Biochemist: The target is a Bacteroides large polyvalent protein-associated domain-containing protein: MNKMTKNNIAMINREPGFRYRLLSRLQSDCDYYLGNGNRCKKHLWAGDEQEQINLMIELHNSFGPDKKPEWLTMDEILEYRNKMVATT

The starting binder is a nanobody, numbered sequentially: QVQLAESGGGLVQPGGSLRLSCSASGGTDSIRLMGWYRQAPGKQRELVASIFIGYDDETNYADSVKGRFTISRDNVEKRVYLEMNNLKPEDTAVYYCNAATLTTEYWGQGTQVTVSS

Here is the predicted structure of the unmutated complex.
Amino acid sequence: MNKMTKNNIAMINREPGFRYRLLSRLQSDCDYYLGNGNRCKKHLWAGDEQEQINLMIELHNSFGPDKKPEWLTMDEILEYRNKMVATT
Amino acid sequence: QVQLAESGGGLVQPGGSLRLSCSASGGTDSIRLMGWYRQAPGKQRELVASIFIGYDDETNYADSVKGRFTISRDNVEKRVYLEMNNLKPEDTAVYYCNAATLTTEYWGQGTQVTVSS
């Protein structure tokens, strides 16, 4: 059963410039978290690793194929998920 | 339920300054975004300035207001300010406070800013 888009709707319905800026901020947070941030989730804007990744995926999917950000691919977002989300 | 109250609008001459304030009350702890939009007659509502609220705040501005407007917030109270300097006639609009959680957004009633000689 698909977990669905009810989450984050207040963010993905915003204008494109906002969505690009938020996605850029989310990526910077992930880089810090994995690097000098020592995996502290307080540095994640969404407050939680899974919510952070879910929001990045939803924002990226909100852009059509010719509007995807040049600086971030879905494969890279999924690699963040692999590195950040535990599979206990 | 979050409620937003704006204040500080008014009539000002070109080159003048105004400071808008927006206070949030109610269940405000999950707010991750606050900011200002504006709408002039016959135009679509547009972003003026926003703050991504988190461990580190991040401010964002529309190109048309960079260098003239400053958004800030009060850490003690859930309140955001827009300091508007060097106002121009094209800044005339209703200014709306906006706040959001990840799932829900809230809007103020709007405050009129009129820049006219």

Structural biologist: Every structure and binding outcome here is computed rather than measured.

Biochemist: If I change the binder's aspartate 57 to glutamate and asparagine 98 to tyrosine, does binding go down?

Structural biologist: Yes, predicted binding drops. Tyr98 in CDR3 keeps the hydrogen bond to target Arg14 and adds packing, but Glu57 makes no steady contact, and binder Phe52 loses target Arg21. Either change could be responsible.

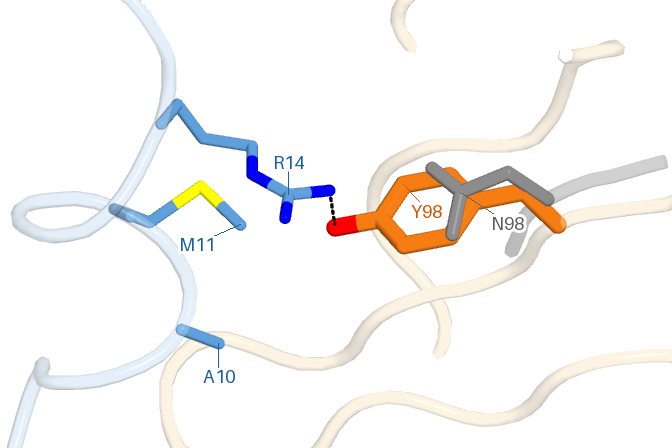
Asparagine 98 to tyrosine near target Arg14, with the old side chain gray, the new orange and target residues blue. Each close-up shows one of several predicted models, with close polar atoms joined by dashes; the discussion ignores those that don't recur across predictions.

Biochemist: How does glutamate 58 to leucine with leucine 102 to methionine fare against the baseline, our best design so far?

Structural biologist: Worse, by prediction. Met102 adds contacts with target Asn8, Ala46 and Leu55, but Leu58 gives up a salt bridge to target Arg25. A greasy neighbor may suit that charge poorly.

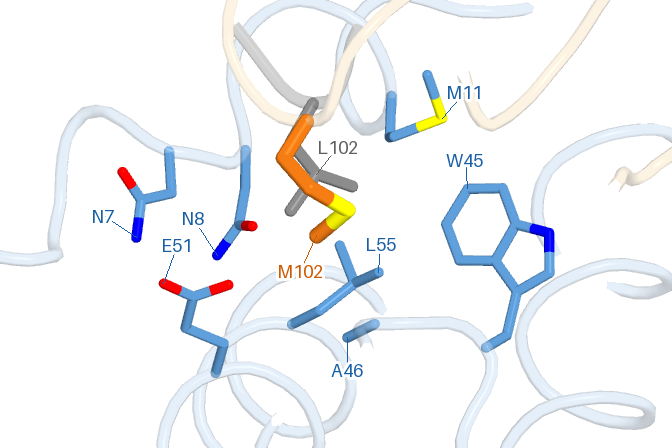
Leucine 102 to methionine near target Asn8, Trp45 and Ala46.

Biochemist: Would phenylalanine 52 to leucine with glutamate 58 to arginine bind less well?

Structural biologist: Yes, far less well in the prediction, with no reliable pose. Phe52 in CDR2 normally nestles among target Phe18, Arg21, Leu22, Arg25 and Trp45. Leucine is smaller, and Arg58 might repel target Arg25.

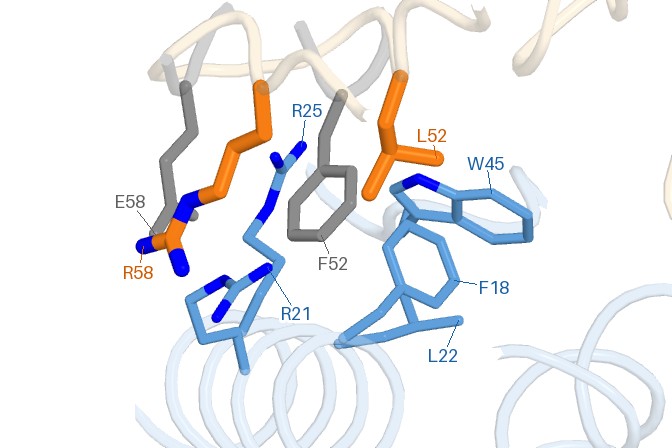
Phenylalanine 52 to leucine and glutamate 58 to arginine near target Phe18 and Arg25.

Biochemist: Is leucine 102 to isoleucine with threonine 103 to leucine a gain, a loss or neutral?

Structural biologist: A predicted loss. Position 102 trades target Trp45 for the much smaller Ala46, while 103 leaves target Asn7 and only grazes Ala10. CDR3 seems less snug.

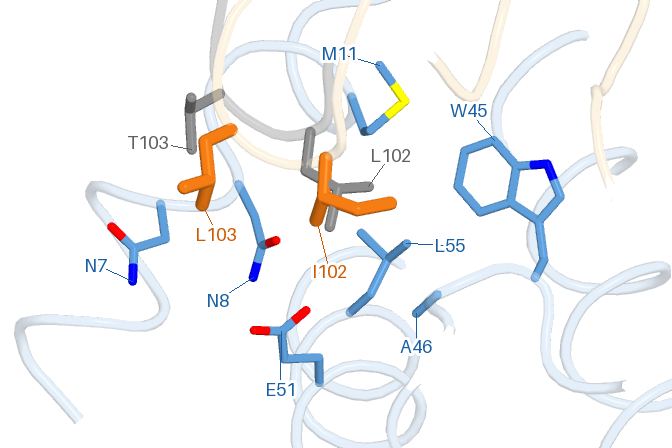
Leucine 102 to isoleucine and threonine 103 to leucine near target Asn7 and Trp45.

Biochemist: Does phenylalanine 52 to glycine with glutamate 105 to isoleucine bind more tightly?

Structural biologist: No, modelled binding is much weaker, with no convincing placement. Glycine removes the ring that fills the hydrophobic patch, and isoleucine cannot keep Glu105's salt bridge to target Arg14.

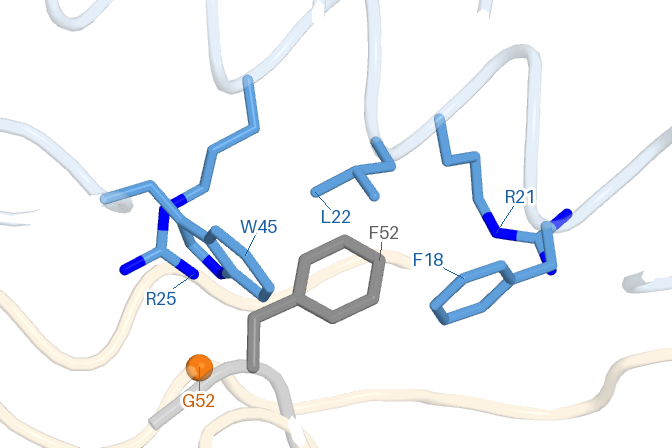
Phenylalanine 52 to glycine near target Phe18, Leu22 and Trp45.

Biochemist: With phenylalanine 52 to tryptophan and glutamate 105 to lysine, does binding fall?

Structural biologist: Yes, sharply in the prediction, and the pose is uncertain. Tryptophan may crowd the patch, while lysine would bring a positive charge toward target Arg14.

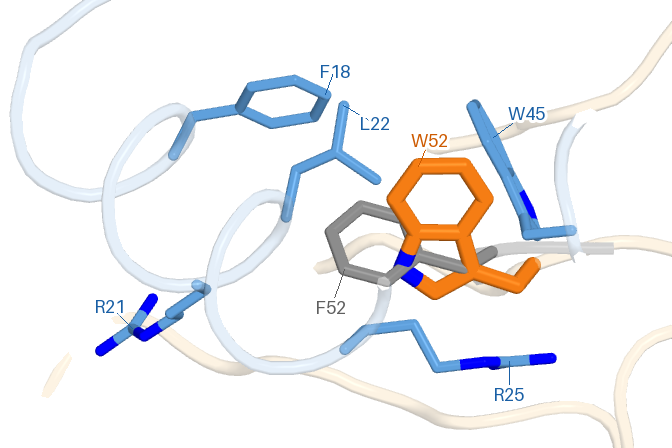
Phenylalanine 52 to tryptophan near target Phe18 and Leu22, overlaid on the baseline pose.

Biochemist: How does arginine 32 to valine with alanine 100 to glutamine fare?

Structural biologist: Far worse, as computed, without a dependable pose. Arg32 in CDR1 lies against target Trp45 and hydrogen-bonds to its backbone, a bond valine's side chain cannot make. Gln100 might also crowd target Ala10, Met11 and Arg14, which alanine just brushes.

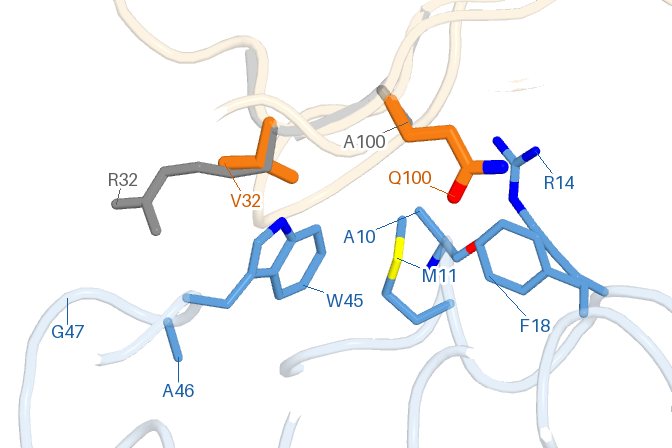
Arginine 32 to valine and alanine 100 to glutamine near target Met11 and Trp45, overlaid on the baseline pose.

Biochemist: Would glycine 54 to valine with tyrosine 55 to histidine weaken binding?

Structural biologist: Yes, it is predicted to. Val54 reaches target Trp45 and His55 keeps target His43, but binder Ile53 loses its backbone hydrogen bond to Trp45, and binder Phe52 loses target Arg21. Replacing the flexible glycine may distort CDR2.

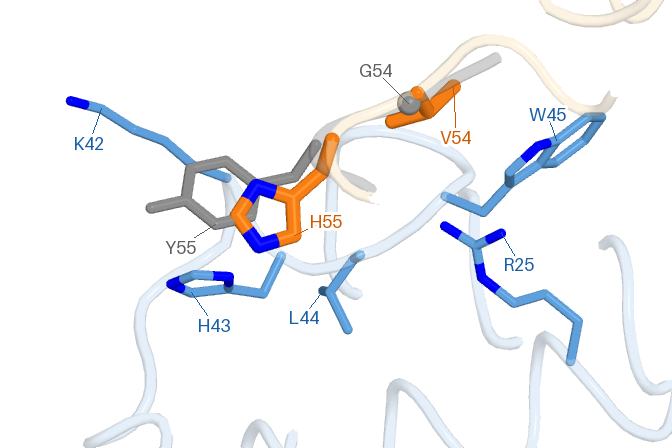
Glycine 54 to valine and tyrosine 55 to histidine near target His43 and Trp45.

Biochemist: How would you label arginine 32 to proline with leucine 102 to glutamate?

Structural biologist: A large predicted loss, with no trustworthy pose. Both original residues rest on target Trp45. Proline cannot donate hydrogen bonds, and glutamate probably suits that ring poorly.

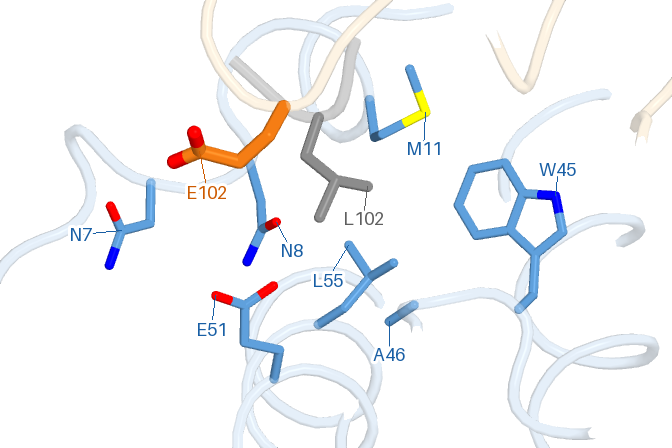
Leucine 102 to glutamate near target Trp45, overlaid on the baseline pose.

Biochemist: Does leucine 33 to alanine with glutamate 58 to glutamine tighten binding?

Structural biologist: Yes, the prediction improves, making this the baseline. Ala33 keeps target Phe18 but leaves Arg14, while Gln58 still lies against target Arg25, so that salt bridge appears dispensable. Binder Arg32 loses its backbone hydrogen bond, but Leu102 gains one to target Ile9 and meets Met11. Perhaps the smaller alanine lets CDR3 settle, though neither change appears alone.

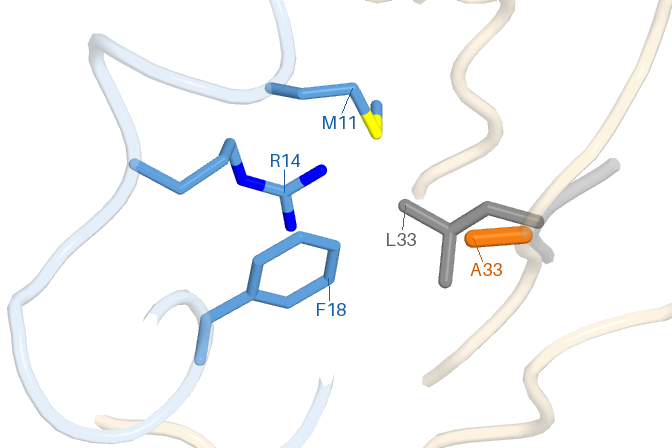
Leucine 33 to alanine near target Arg14 and Phe18.

Biochemist: If I introduce leucine 102 to tyrosine and threonine 103 to asparagine, does binding go down?

Structural biologist: No, predicted binding goes up, and both changes join the baseline. Tyr102 trades contacts with target Ile9, Ala10 and Met11 for packing on Ala46 and a backbone hydrogen bond to Trp45, which it still lies against. Asn103's amide adds hydrogen bonds to target Asn7. The pose also shifts, bringing binder Tyr55 against target Arg25 and Ser28, so the benefit may be distributed.

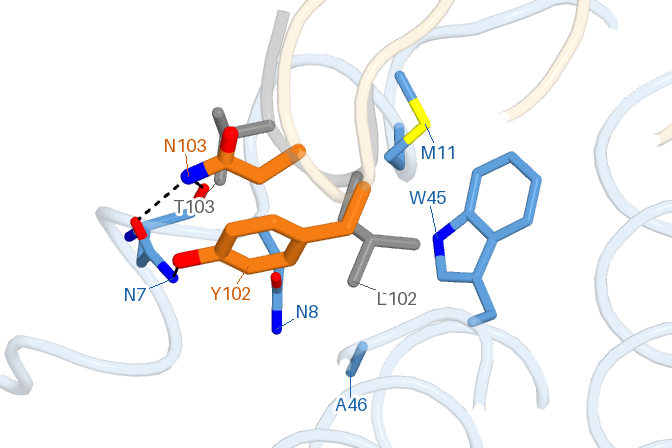
Leucine 102 to tyrosine and threonine 103 to asparagine near target Asn7 and Trp45, with the old binder overlaid on the new pose.

Biochemist: How does arginine 32 to valine with tyrosine 55 to glycine compare?

Structural biologist: Far worse in the prediction, with no settled pose. Beyond removing Arg32's hold on target Trp45, it deletes a ring that now spans target Arg25, Ser28, Asp29, Tyr32 and His43.

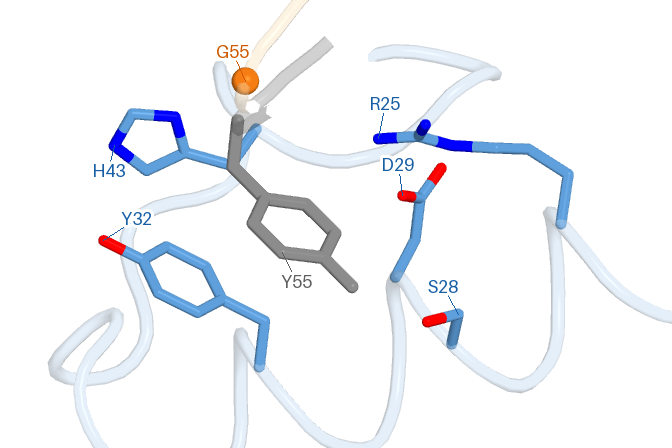
Tyrosine 55 to glycine near target Ser28 and Tyr32, overlaid on the baseline pose.

Biochemist: Would phenylalanine 52 to leucine with tyrosine 102 to leucine bind less well?

Structural biologist: No, about as well by prediction, so the baseline stays. Leu52 keeps target Phe18, Leu22 and Arg25, and Leu102 regains backbone bonds around target Ala10. Leucine's tolerance at 52 suggests Arg58 was the earlier trouble, although the background differs.

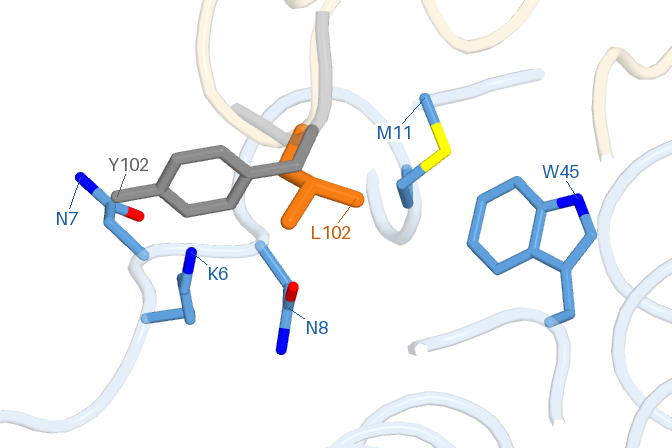
Tyrosine 102 to leucine near target Met11 and Trp45, with the old binder overlaid on the new pose.

Biochemist: Gain, loss or neutral for tyrosine 55 to arginine with asparagine 103 to threonine?

Structural biologist: A large predicted loss. Arg55 forms a salt bridge with target Asp29 and keeps Tyr32, but abandons Arg25, Ser28 and His43. Thr103 loses the hydrogen bonds to target Asn7.

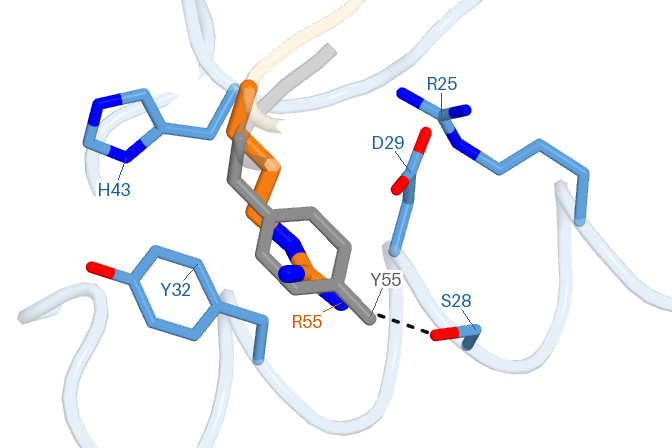
Tyrosine 55 to arginine near target Asp29 and Tyr32.

Biochemist: Does alanine 33 to leucine with tyrosine 55 to arginine bind more tightly?

Structural biologist: No, computed binding is much weaker. Position 33 swaps target Trp45 for Phe18. Arg55 again pairs with target Asp29, and binder Gln58 again loses target Arg25. The repetition suggests a salt bridge cannot replace the tyrosine's broad packing.

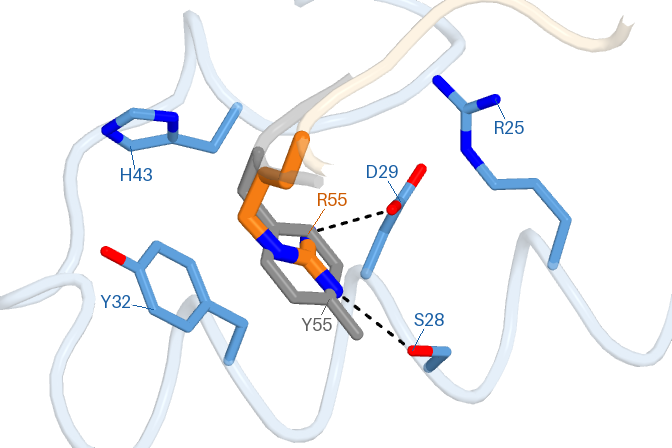
Tyrosine 55 to arginine near target Arg25, Ser28 and Asp29.

Biochemist: With arginine 32 to alanine and phenylalanine 52 to tyrosine, does binding drop?

Structural biologist: Yes, steeply in the prediction, leaving no clear pose. Alanine lacks arginine's reach along target Trp45, and tyrosine may push a hydroxyl into the hydrophobic patch.

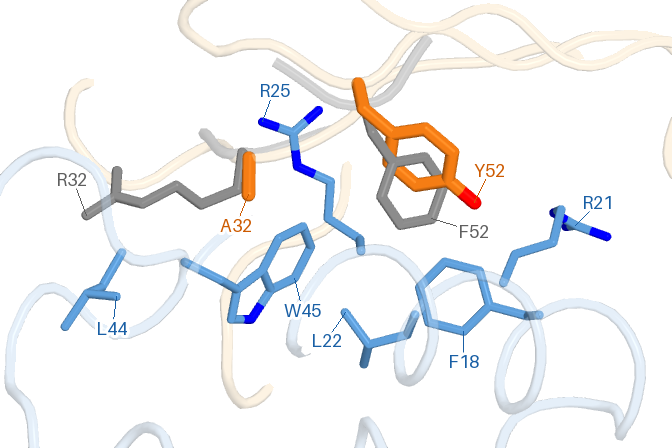
Arginine 32 to alanine and phenylalanine 52 to tyrosine near target Leu22 and Trp45, overlaid on the baseline pose.

Biochemist: How does phenylalanine 52 to asparagine with tyrosine 102 to leucine fare?

Structural biologist: Far worse, as modelled, with no credible pose. This differs from the neutral double-leucine design only at 52, implicating asparagine, probably too polar for target Phe18 and Leu22.

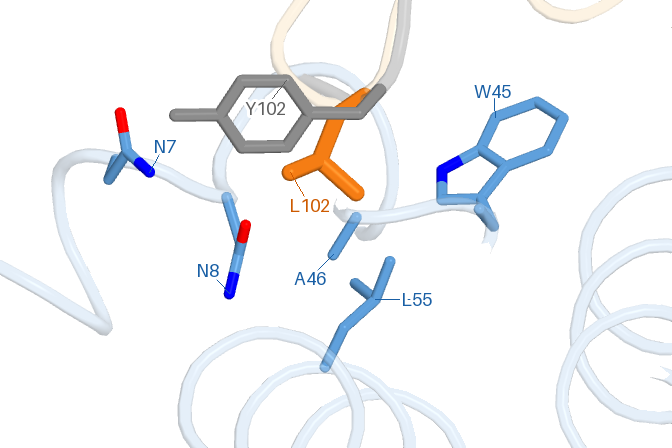
Tyrosine 102 to leucine near target Trp45 and Ala46, overlaid on the baseline pose.

Biochemist: Which design is best overall?

Structural biologist: The one carrying Ala33, Gln58, Tyr102 and Asn103, predicted to bind far better than the start, with a confident interface: QVQLAESGGGLVQPGGSLRLSCSASGGTDSIRAMGWYRQAPGKQRELVASIFIGYDDQTNYADSVKGRFTISRDNVEKRVYLEMNNLKPEDTAVYYCNAATYNTEYWGQGTQVTVSS

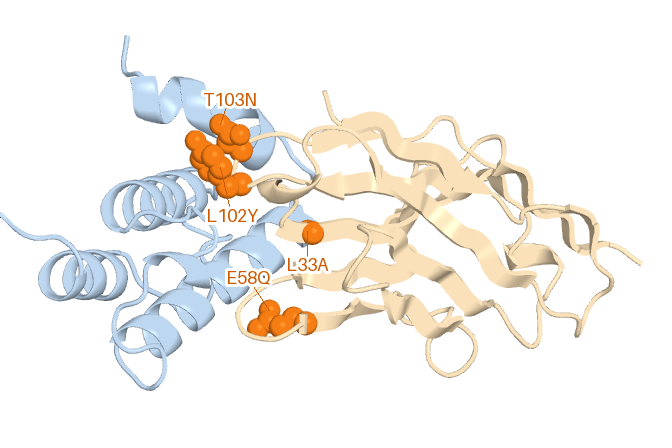
The final complex, with target pale blue, binder pale orange and changed side chains as orange spheres.

Biochemist: What does this target want from a binder?

Structural biologist: The predictions favor a hydrophobic residue at binder position 52, phenylalanine or possibly leucine, against target Phe18 and Leu22, and tyrosine at 55 across the Arg25 to Tyr32 helix. Target Trp45 is best surrounded by binder Arg32, a small Ala33 and Tyr102, with leucine a plausible alternative at 102. Polar partners complete the interface: binder Tyr37, Asn98 and Glu105 for target Arg14, Asp56 and Gln58 for target Arg25, and Asn103 for target Asn7.

They disfavor glycine or polar residues at 52, arginine at 55, replacing binder Arg32, and positive charges facing the target's arginines. Because the changes come in pairs, most of these preferences remain inferences.